Designing a minibinder for the prevent-host-death protein of Nitriliruptor sp.

Target sequence: MRALAAERCVQRRGYVLYVQNVHSMGFVMNAAKDLTATAVRGSWAASLNAAADRRPVVFHRGDQDFALLPAQLLRDVLRRTVPAPEIIAEDVGWTVLLPGHPVAADGMTLDEALRDFVSALRDYADAWDDRLHRAPNHQHAAALVQHVSVSDDDELLAWASGPDGQPALQQA

Starting binder: MTEEERLQLILMAAKKIARRLQWPRPFPPHPTAAEVLAEVEEEFGVTDLEVRLEFEGERVRVTVSRR

This is the structural model for those sequences.
């Protein structure tokens, strides 16, 4: 029954096939509970194209729901949840820190400090996954860790640099 | 390399060591100046330094000086 859905989704021929009470013909592209991980794998290219151009493809495996979406969409959402890094010019070198999170880095140049900050983010995310998520003072960092996990180093550098990554904020 | 440049590198290394050791956990305390100093002295092959650590919220201040 479900095997017919993918074929019908891309091939709606005539208006008779779109019968509003058809028990199996209208389930393609609809609810997550109707789309299985096996079906997504069997229609992989179509699933990717749908996610890229329209909206997340939601599917299930057992009782778990999953979404296929462009990674950039997910990064954009998570970035808005996480506070912006702060860049501080020091007497010697530069400091980058993340407000409300115990992640900071230093370097002799701004570029070195930003790259050290990306490394510190990776180390923190690893420690968080390993242990810190169970500590009350680290539970709020889930969005940060997720942001790190879906971003590469260049994307994290761009985020930390920001459109307004000027060293103007922590001056006395 | 000048002495000033060497001390700046040591300062940066000490900051990085302090930050790596700093992460609050339910059980381990904050790093001590002795822990940071030990790693700095090993990395740079020196024995005549002092290190001070001051924790200020999310920021640690590190001071490195000659004895």
């Amino acid at each position: 029954m479900r095997a017919l859905a993918a074929e019908r989704c891309v091939q709606r021929r005539g208006y008779v096939l779109y019968v509003q009470n058809v028990h199996s013909m209208g389930f393609v592209m609809n609810a997550a509970k109707d789309l299985t991980a096996t079906a997504v794998r069997g229609s992989w290219a179509a699933s990717l194209n749908a996610a890229a151009d329209r909206r997340p493809v939601v599917f299930h495996r057992g009782d778990q729901d999953f979404a296929l979406l462009p990674a950039q969409l997910l990064r954009d959402v998570l970035r808005r949840t996480v506070p912006a890094p702060e860049i501080i010019a020091e007497d010697v070198g530069w400091t980058v820190l993340l407000p409300g999170h115990p992640v900071a880095a230093d370097g002799m140049t701004l570029d070195e400090a930003l790259r050290d900050f990306v490394s510190a983010l990776r180390d923190y995310a690893d420690a968080w996954d390993d242990r810190l998520h169970r500590a009350p003072n680290h539970q709020h960092a889930a969005a940060l860790v997720q942001h790190v996990s879906v971003s590469d180093d260049d994307e994290l550098l761009a985020w930390a640099s920001g459109p307004d990554g000027q060293p103007a904020l922590q001056q006395a | 390399m000048t002495e000033e440049e060497r001390l700046q590198l040591i300062l940066m290394a000490a900051k990085k060591i302090a930050r790596r050791l700093q992460w609050p956990r339910p059980f381990p305390p904050h790093p001590t100046a002795a822990e940071v100093l030990a790693e700095v002295e090993e990395e740079f092959g020196v024995t005549d330094l002092e290190v001070r650590l001051e924790f200020e919220g999310e920021r640690v201040r590190v001071t490195v000086s000659r004895r």

All structures and outcomes described here are computed predictions, and none has been measured.

1. Pro24Ala, in the binder's first helix, leaves predicted binding essentially unchanged. The model cannot place the binder reliably with either residue, so there are no contacts to compare. The starting design remains the parent sequence.

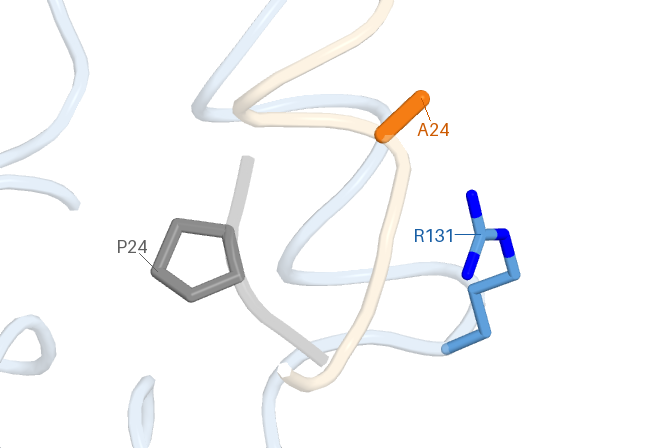
Pro24Ala near target Arg131, with the old binder laid onto the new pose (old side chain gray, new orange, target residues blue). The close-ups each come from a single predicted structure, whose polar contacts are dashed; the text counts only contacts that most of the models share.

2. Glu58Tyr improves the modelled interface. The binder, previously without a dependable pose, now settles with this loop residue against target Gly100, His101 and Pro102. An aromatic ring probably suits that loop better than a carboxylate, which is costly to strip of water. Tyr58 is carried forward.

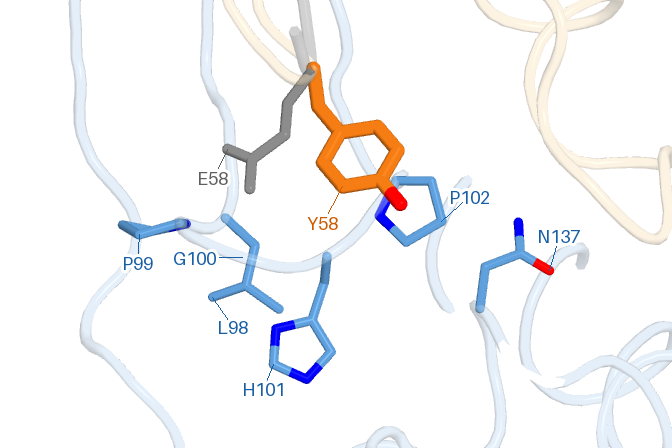
Glu58Tyr with target Gly100, His101 and Pro102.

3. Lys15Arg/Pro26Met ranks better. In the first helix, Lys15 only rests against target Asp106, whereas Arg15 forms a salt bridge with it, meets Glu90 and hydrogen-bonds to the backbone of Val92 and Trp94. Loop residue 26 loses its backbone hydrogen bond to target Asn137. Arginine's branched array of donors is the likelier source of the gain, though neither change is isolated. Both are kept.

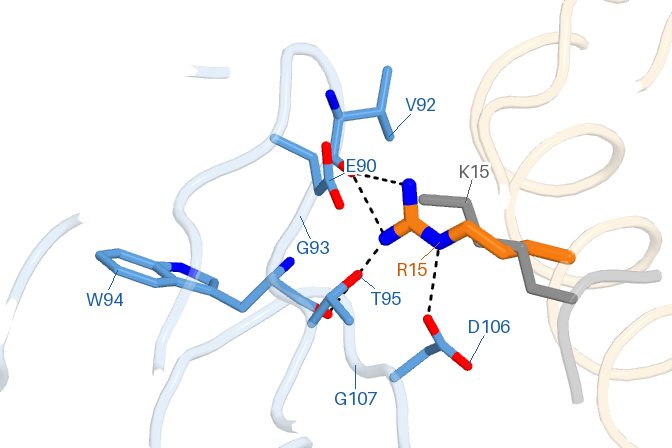
Lys15Arg with target Glu90, Val92, Trp94 and Asp106.

4. With Arg19His, predicted binding is improved. Both side chains lie on target Ala104, but a hydrogen bond replaces the salt bridge to Asp106, and binder Trp23 and Met26 gain packing on target Pro102 and Ala135, respectively. With Arg15 already pairing with that aspartate, a compact partner may fit better than another long cation. His19 joins the parent sequence.

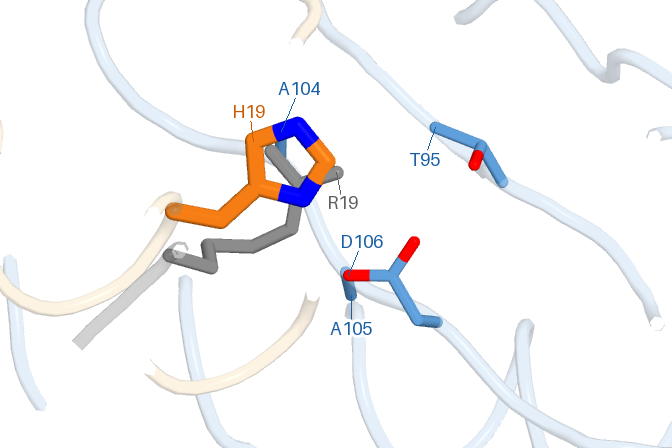
Arg19His with target Thr95, Ala104 and Asp106.

5. Arg15Glu/Arg61Tyr ranks far worse, and the binder adopts a different pose. Glu15 forfeits the arginine's network and only grazes target Gly100, while Tyr61, on the second strand, lands on target Tyr124, Ala127 and Leu132. Repulsion from target Glu90 and Asp106 plausibly disfavors the former arrangement.

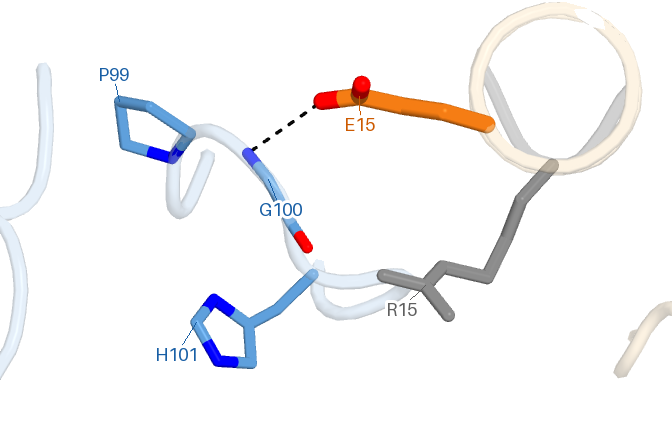
Arg15Glu near target Gly100 and His101, with the old binder laid onto the new pose.

6. Arg15Leu/Tyr58Glu is expected to reduce affinity greatly. No reliable pose remains. Leucine cannot supply the arginine's polar bonds to the target, and Glu58 restores the residue found in the poorly placed starting design. Either loss could be responsible.

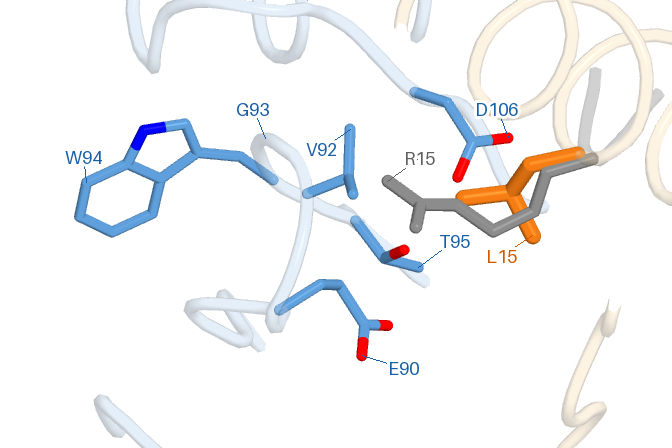
Arg15Leu beside target Glu90, Trp94 and Asp106, with the variant laid onto the earlier pose.

7. The modelled interface improves with Leu21Met/Pro24Trp. Position 21 has no lasting target contact before or after. Pro24 merely brushes target Leu132, but Trp24 lies against Arg131 and bonds to it through its own backbone, and binder Met26 also reaches target Arg134. Since alanine at 24 did not help the starting design, the large ring may matter more than the removal of proline. Both changes are retained.

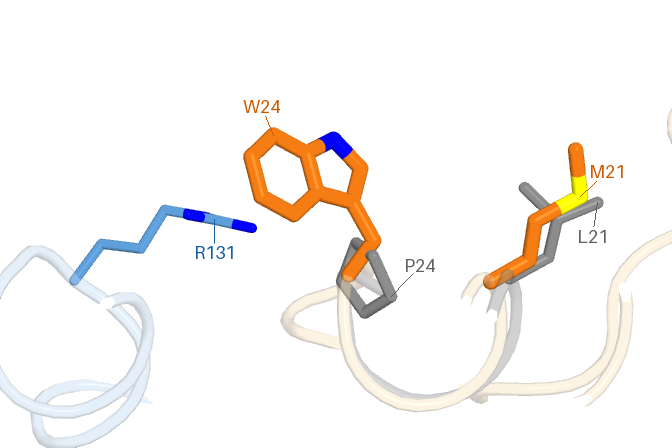
Leu21Met/Pro24Trp with target Arg131.

8. Met26Asp sharply reduces predicted binding. Methionine packs on target Arg134 and Ala135 and makes a backbone hydrogen bond to Asn137, whereas the short, charged aspartate scarcely reaches this loop. Binder Trp24 and Arg15 also lose their bonds to target Arg131 and Trp94, respectively. New contacts from binder Lys16 and Trp23 apparently cannot compensate.

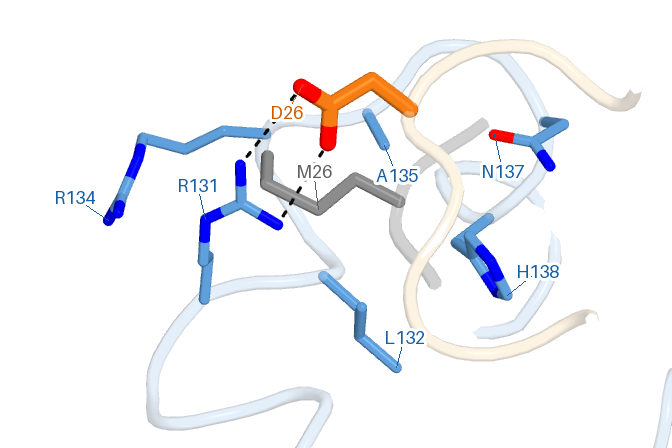
Met26Asp with target Arg134, Ala135 and Asn137.

9. Arg15Lys/Phe27Pro/His30Arg ranks much worse. Lys15 keeps the bond to the backbone of target Val92 but loses the Trp94 bond and the Asp106 salt bridge. Pro27 gives up the phenylalanine's packing on target Ala135 and Pro136, and position 30 stays clear of the interface. Both losses may contribute.

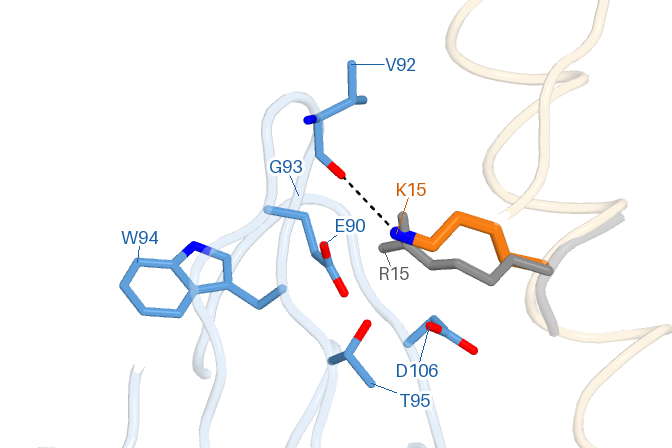
Arg15Lys with target Val92, Trp94 and Asp106.

10. The modelled interface deteriorates with Arg25Lys/Met26Asp. The pose shifts, and both loop residues make backbone hydrogen bonds to target Asn137. However, the methionine's packing disappears, and binder Leu11, Met12 and Arg15 lose contacts with target Val92, Met108 and Trp94, respectively. The decline is smaller than with Asp26 alone, so Lys25 may partly offset it.

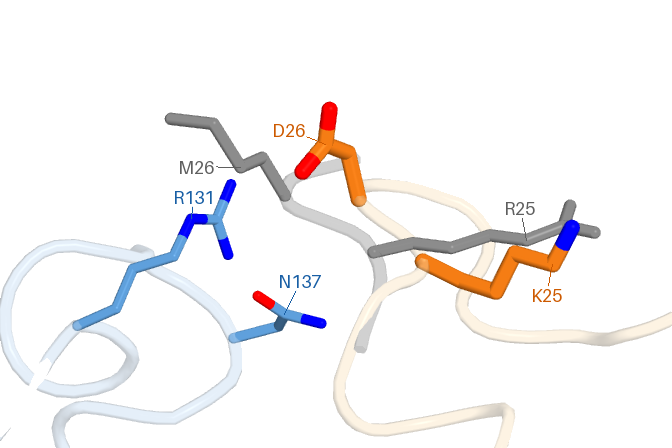
Arg25Lys/Met26Asp near target Arg131 and Asn137, with the old binder laid onto the new pose.

11. Glu3Asp/Met12Ile/Met26Asp is expected to enhance affinity. Position 3 remains away from the target, and Asp26 again hardly engages it. Ile12 keeps the methionine's packing on target Val92, Asp106 and Gly107, while binder Leu9 takes over Met108. Binder Arg15 gains a hydrogen bond to target Thr95, and Lys16 meets target Asp116. As Asp26 alone was unfavorable, a better seating of the helix by isoleucine is a reasonable, unproven explanation. All three changes enter the parent sequence.

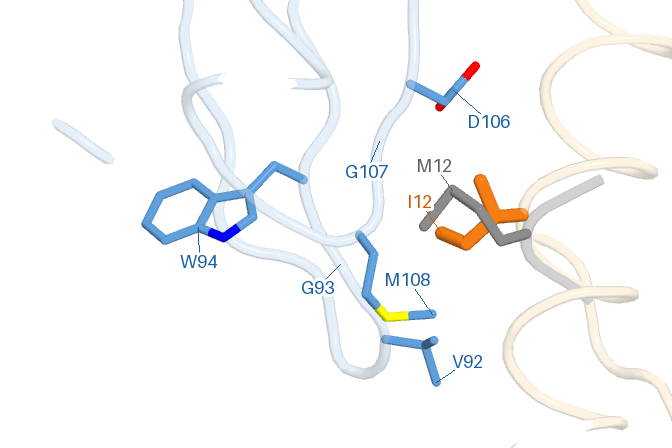
Met12Ile with target Val92, Asp106, Gly107 and Met108.

12. For Arg15Gln/Lys16Asn/Tyr58Trp, predicted binding is greatly reduced. Gln15 and Asn16 both hydrogen-bond to target Asp106, but the salt bridge, the bonds to Val92, Trp94 and Thr95, and the contact with Asp116 are gone. Trp58 covers the same target residues as tyrosine. Suspicion therefore falls on the shorter, neutral amides facing an acidic surface.

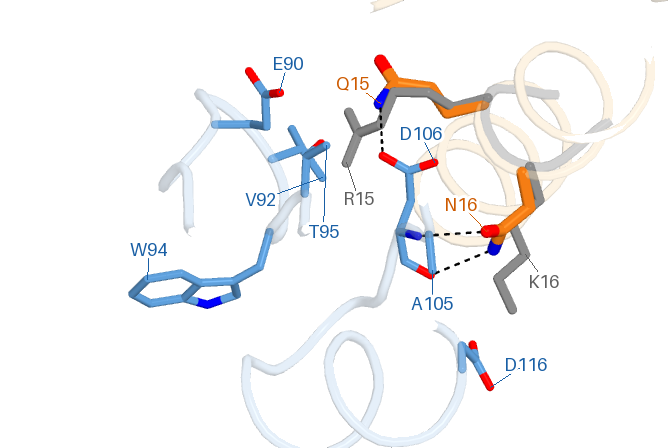
Arg15Gln/Lys16Asn with target Trp94, Thr95, Asp106 and Asp116.

13. Lys16Arg/His19Arg/Trp23Arg ranks far worse. Arg16 and Arg19 form salt bridges with target Asp116 and Asp106, respectively. Yet Trp23, which packs on target Pro102, Asp123 and Tyr124 and hydrogen-bonds to Pro102 and His138, gives way to an arginine that retains only packing on Pro102. Added charge seems a poor substitute for the indole, although undoing His19 may also cost.

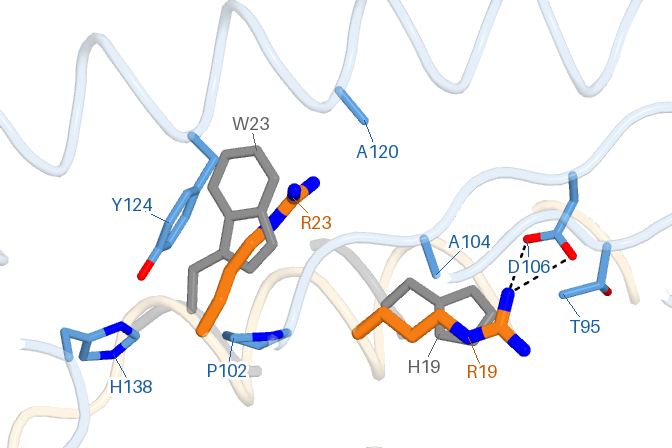
His19Arg/Trp23Arg with target Pro102, Ala104, Asp106 and Tyr124.

14. The modelled interface deteriorates markedly with His19Arg/Trp24Asn. Arg19 regains its salt bridge to target Asp106, but neighboring Arg15 loses its bonds to target Trp94 and Thr95, consistent with crowding between the arginines. Asn24 hydrogen-bonds to target Arg131 while abandoning the tryptophan's nonpolar contacts with Ala127 and Leu132. The effects cannot be separated.

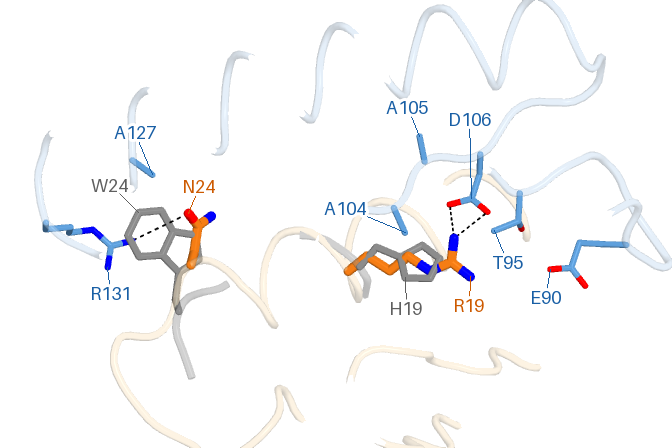
His19Arg/Trp24Asn with target Asp106, Ala127 and Arg131.

15. Phe27Asn is expected to reduce affinity substantially. Neither residue touches the target consistently in this background, so direct contacts do not explain the result. Binder Arg15, Trp23 and Trp24 lose contacts with target Trp94, His138 and Ala127, respectively, suggesting that the phenylalanine supports the binder's own shape.

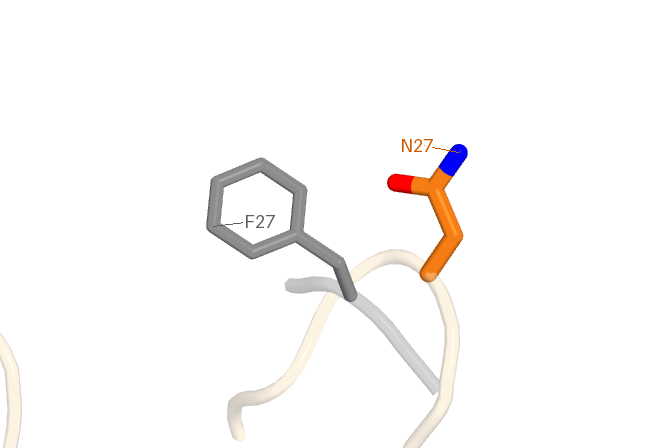
Phe27Asn, with no target residue close enough to be drawn.

16. Arg20Leu/Arg25Gln/Phe27Leu ranks much worse and takes another pose. Arg20 lies on the target helix at Ala120 and forms a salt bridge with Asp123, whereas Leu20 ends up on target Pro102, Val103 and Ala104. Gln25 lacks the arginine's backbone bond to target Asn137, and position 27 still has no persistent contact. The missing salt bridge may help explain the move.

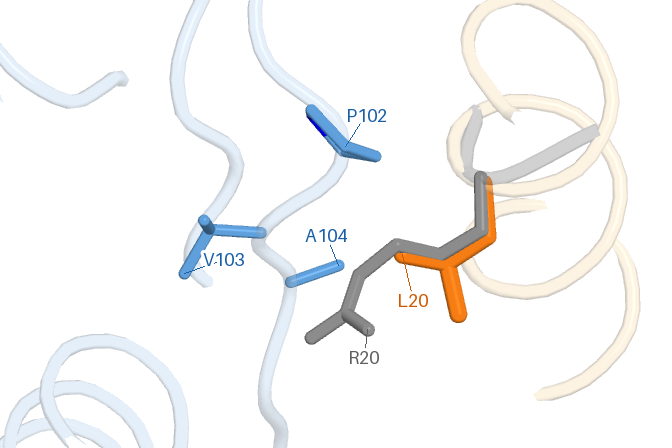
Arg20Leu near target Pro102, Val103 and Ala104, with the old binder laid onto the new pose.

17. Predicted binding is severely reduced by Leu9Phe/Ile12Ala, and the model no longer finds a dependable pose. In the parent sequence these residues cover target Val92, Asp106, Gly107 and Met108. Alanine may leave a gap, phenylalanine may be too bulky, or both.

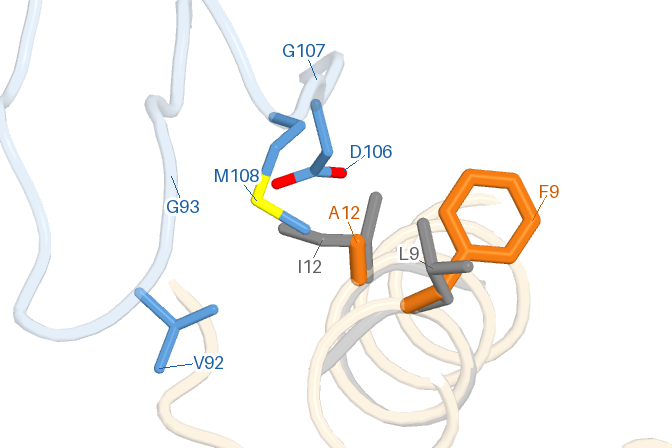
Leu9Phe/Ile12Ala beside target Val92, Gly107 and Met108, with the variant laid onto the earlier pose.

18. With Arg59Asp, the modelled interface deteriorates greatly. From the second strand, Arg59 lays its long side chain on target Ile88 and Leu97 and pairs with Glu90. Aspartate keeps only the Leu97 contact and sets a negative charge beside Glu90, probably causing repulsion. Binder Arg15 picks up a salt bridge to that glutamate but loses its bond to target Trp94.

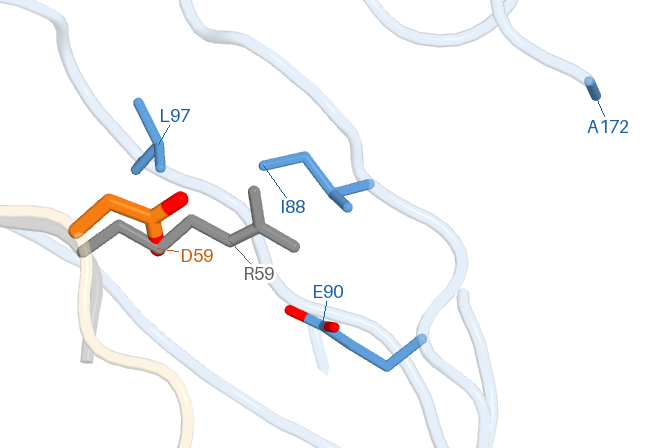
Arg59Asp with target Ile88, Glu90 and Leu97.

19. Tyr58Ile ranks far worse. Isoleucine still meets target Pro102 but no longer covers Gly100 and His101. Together with the earlier gain over glutamate, this suggests that the target loop prefers a broad, flat ring and that hydrophobicity alone is insufficient.

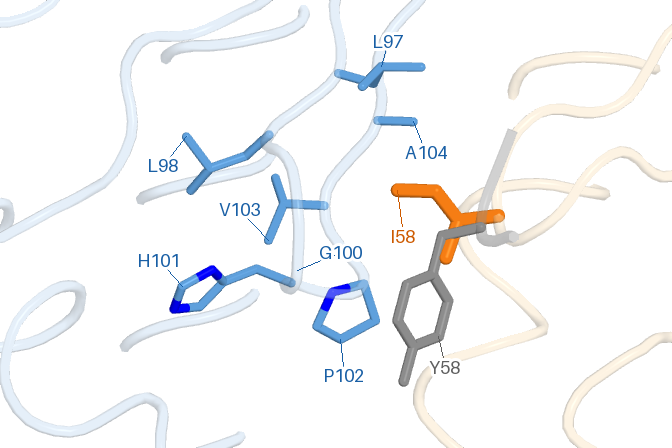
Tyr58Ile with target Gly100, His101 and Pro102.

The best design is variant 11, which ranks far better than the start and has a confidently modelled interface. It carries Glu3Asp/Met12Ile/Lys15Arg/Arg19His/Leu21Met/Pro24Trp/Pro26Asp/Glu58Tyr.

Final binder: MTDEERLQLILIAARKIAHRMQWWRDFPPHPTAAEVLAEVEEEFGVTDLEVRLEFEGYRVRVTVSRR

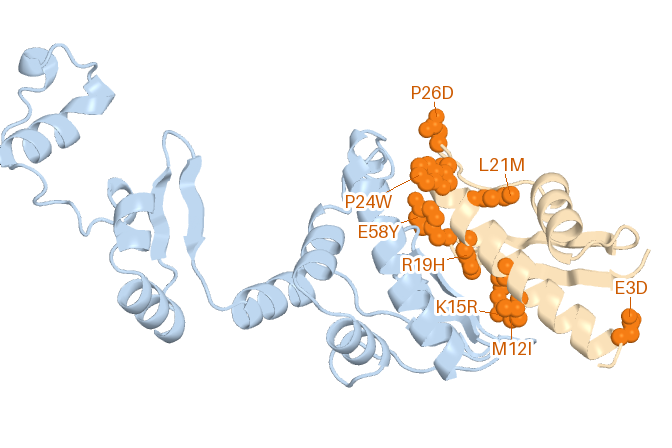
The final complex, with the target pale blue, the binder pale orange and side chains that differ from the start as orange spheres.

Against this target, the predictions favor a helix that combines nonpolar packing with well-placed hydrogen-bond donors. Aliphatic Leu9, Leu11 and Ile12 cover the patch around target Val92 and Met108. Arg15 links target Asp106 to the backbone of Val92 and Trp94, with compact His19 alongside. Binder Lys16 and Arg20 face target Asp116 and Asp123. Large aromatics suit the helix end, with Trp23 on target Pro102 and Tyr124, and Trp24 on target Ala127 and Leu132. Beyond the helix, the model prefers an aromatic ring at 58 for the target's Gly100–Pro102 loop and a long cation at 59 for target Glu90.

Single changes support His19, Tyr58, Arg59 and Phe27, the last despite its lack of steady target contact. The other preferences are inferred from contacts and combined changes, and Asp3, Met21 and Asp26 have no demonstrated benefit of their own. The predictions argue against acidic residues at 15, 58 or 59, against shortening Arg15, and against trading aromatic packing for extra salt bridges or hydrogen bonds.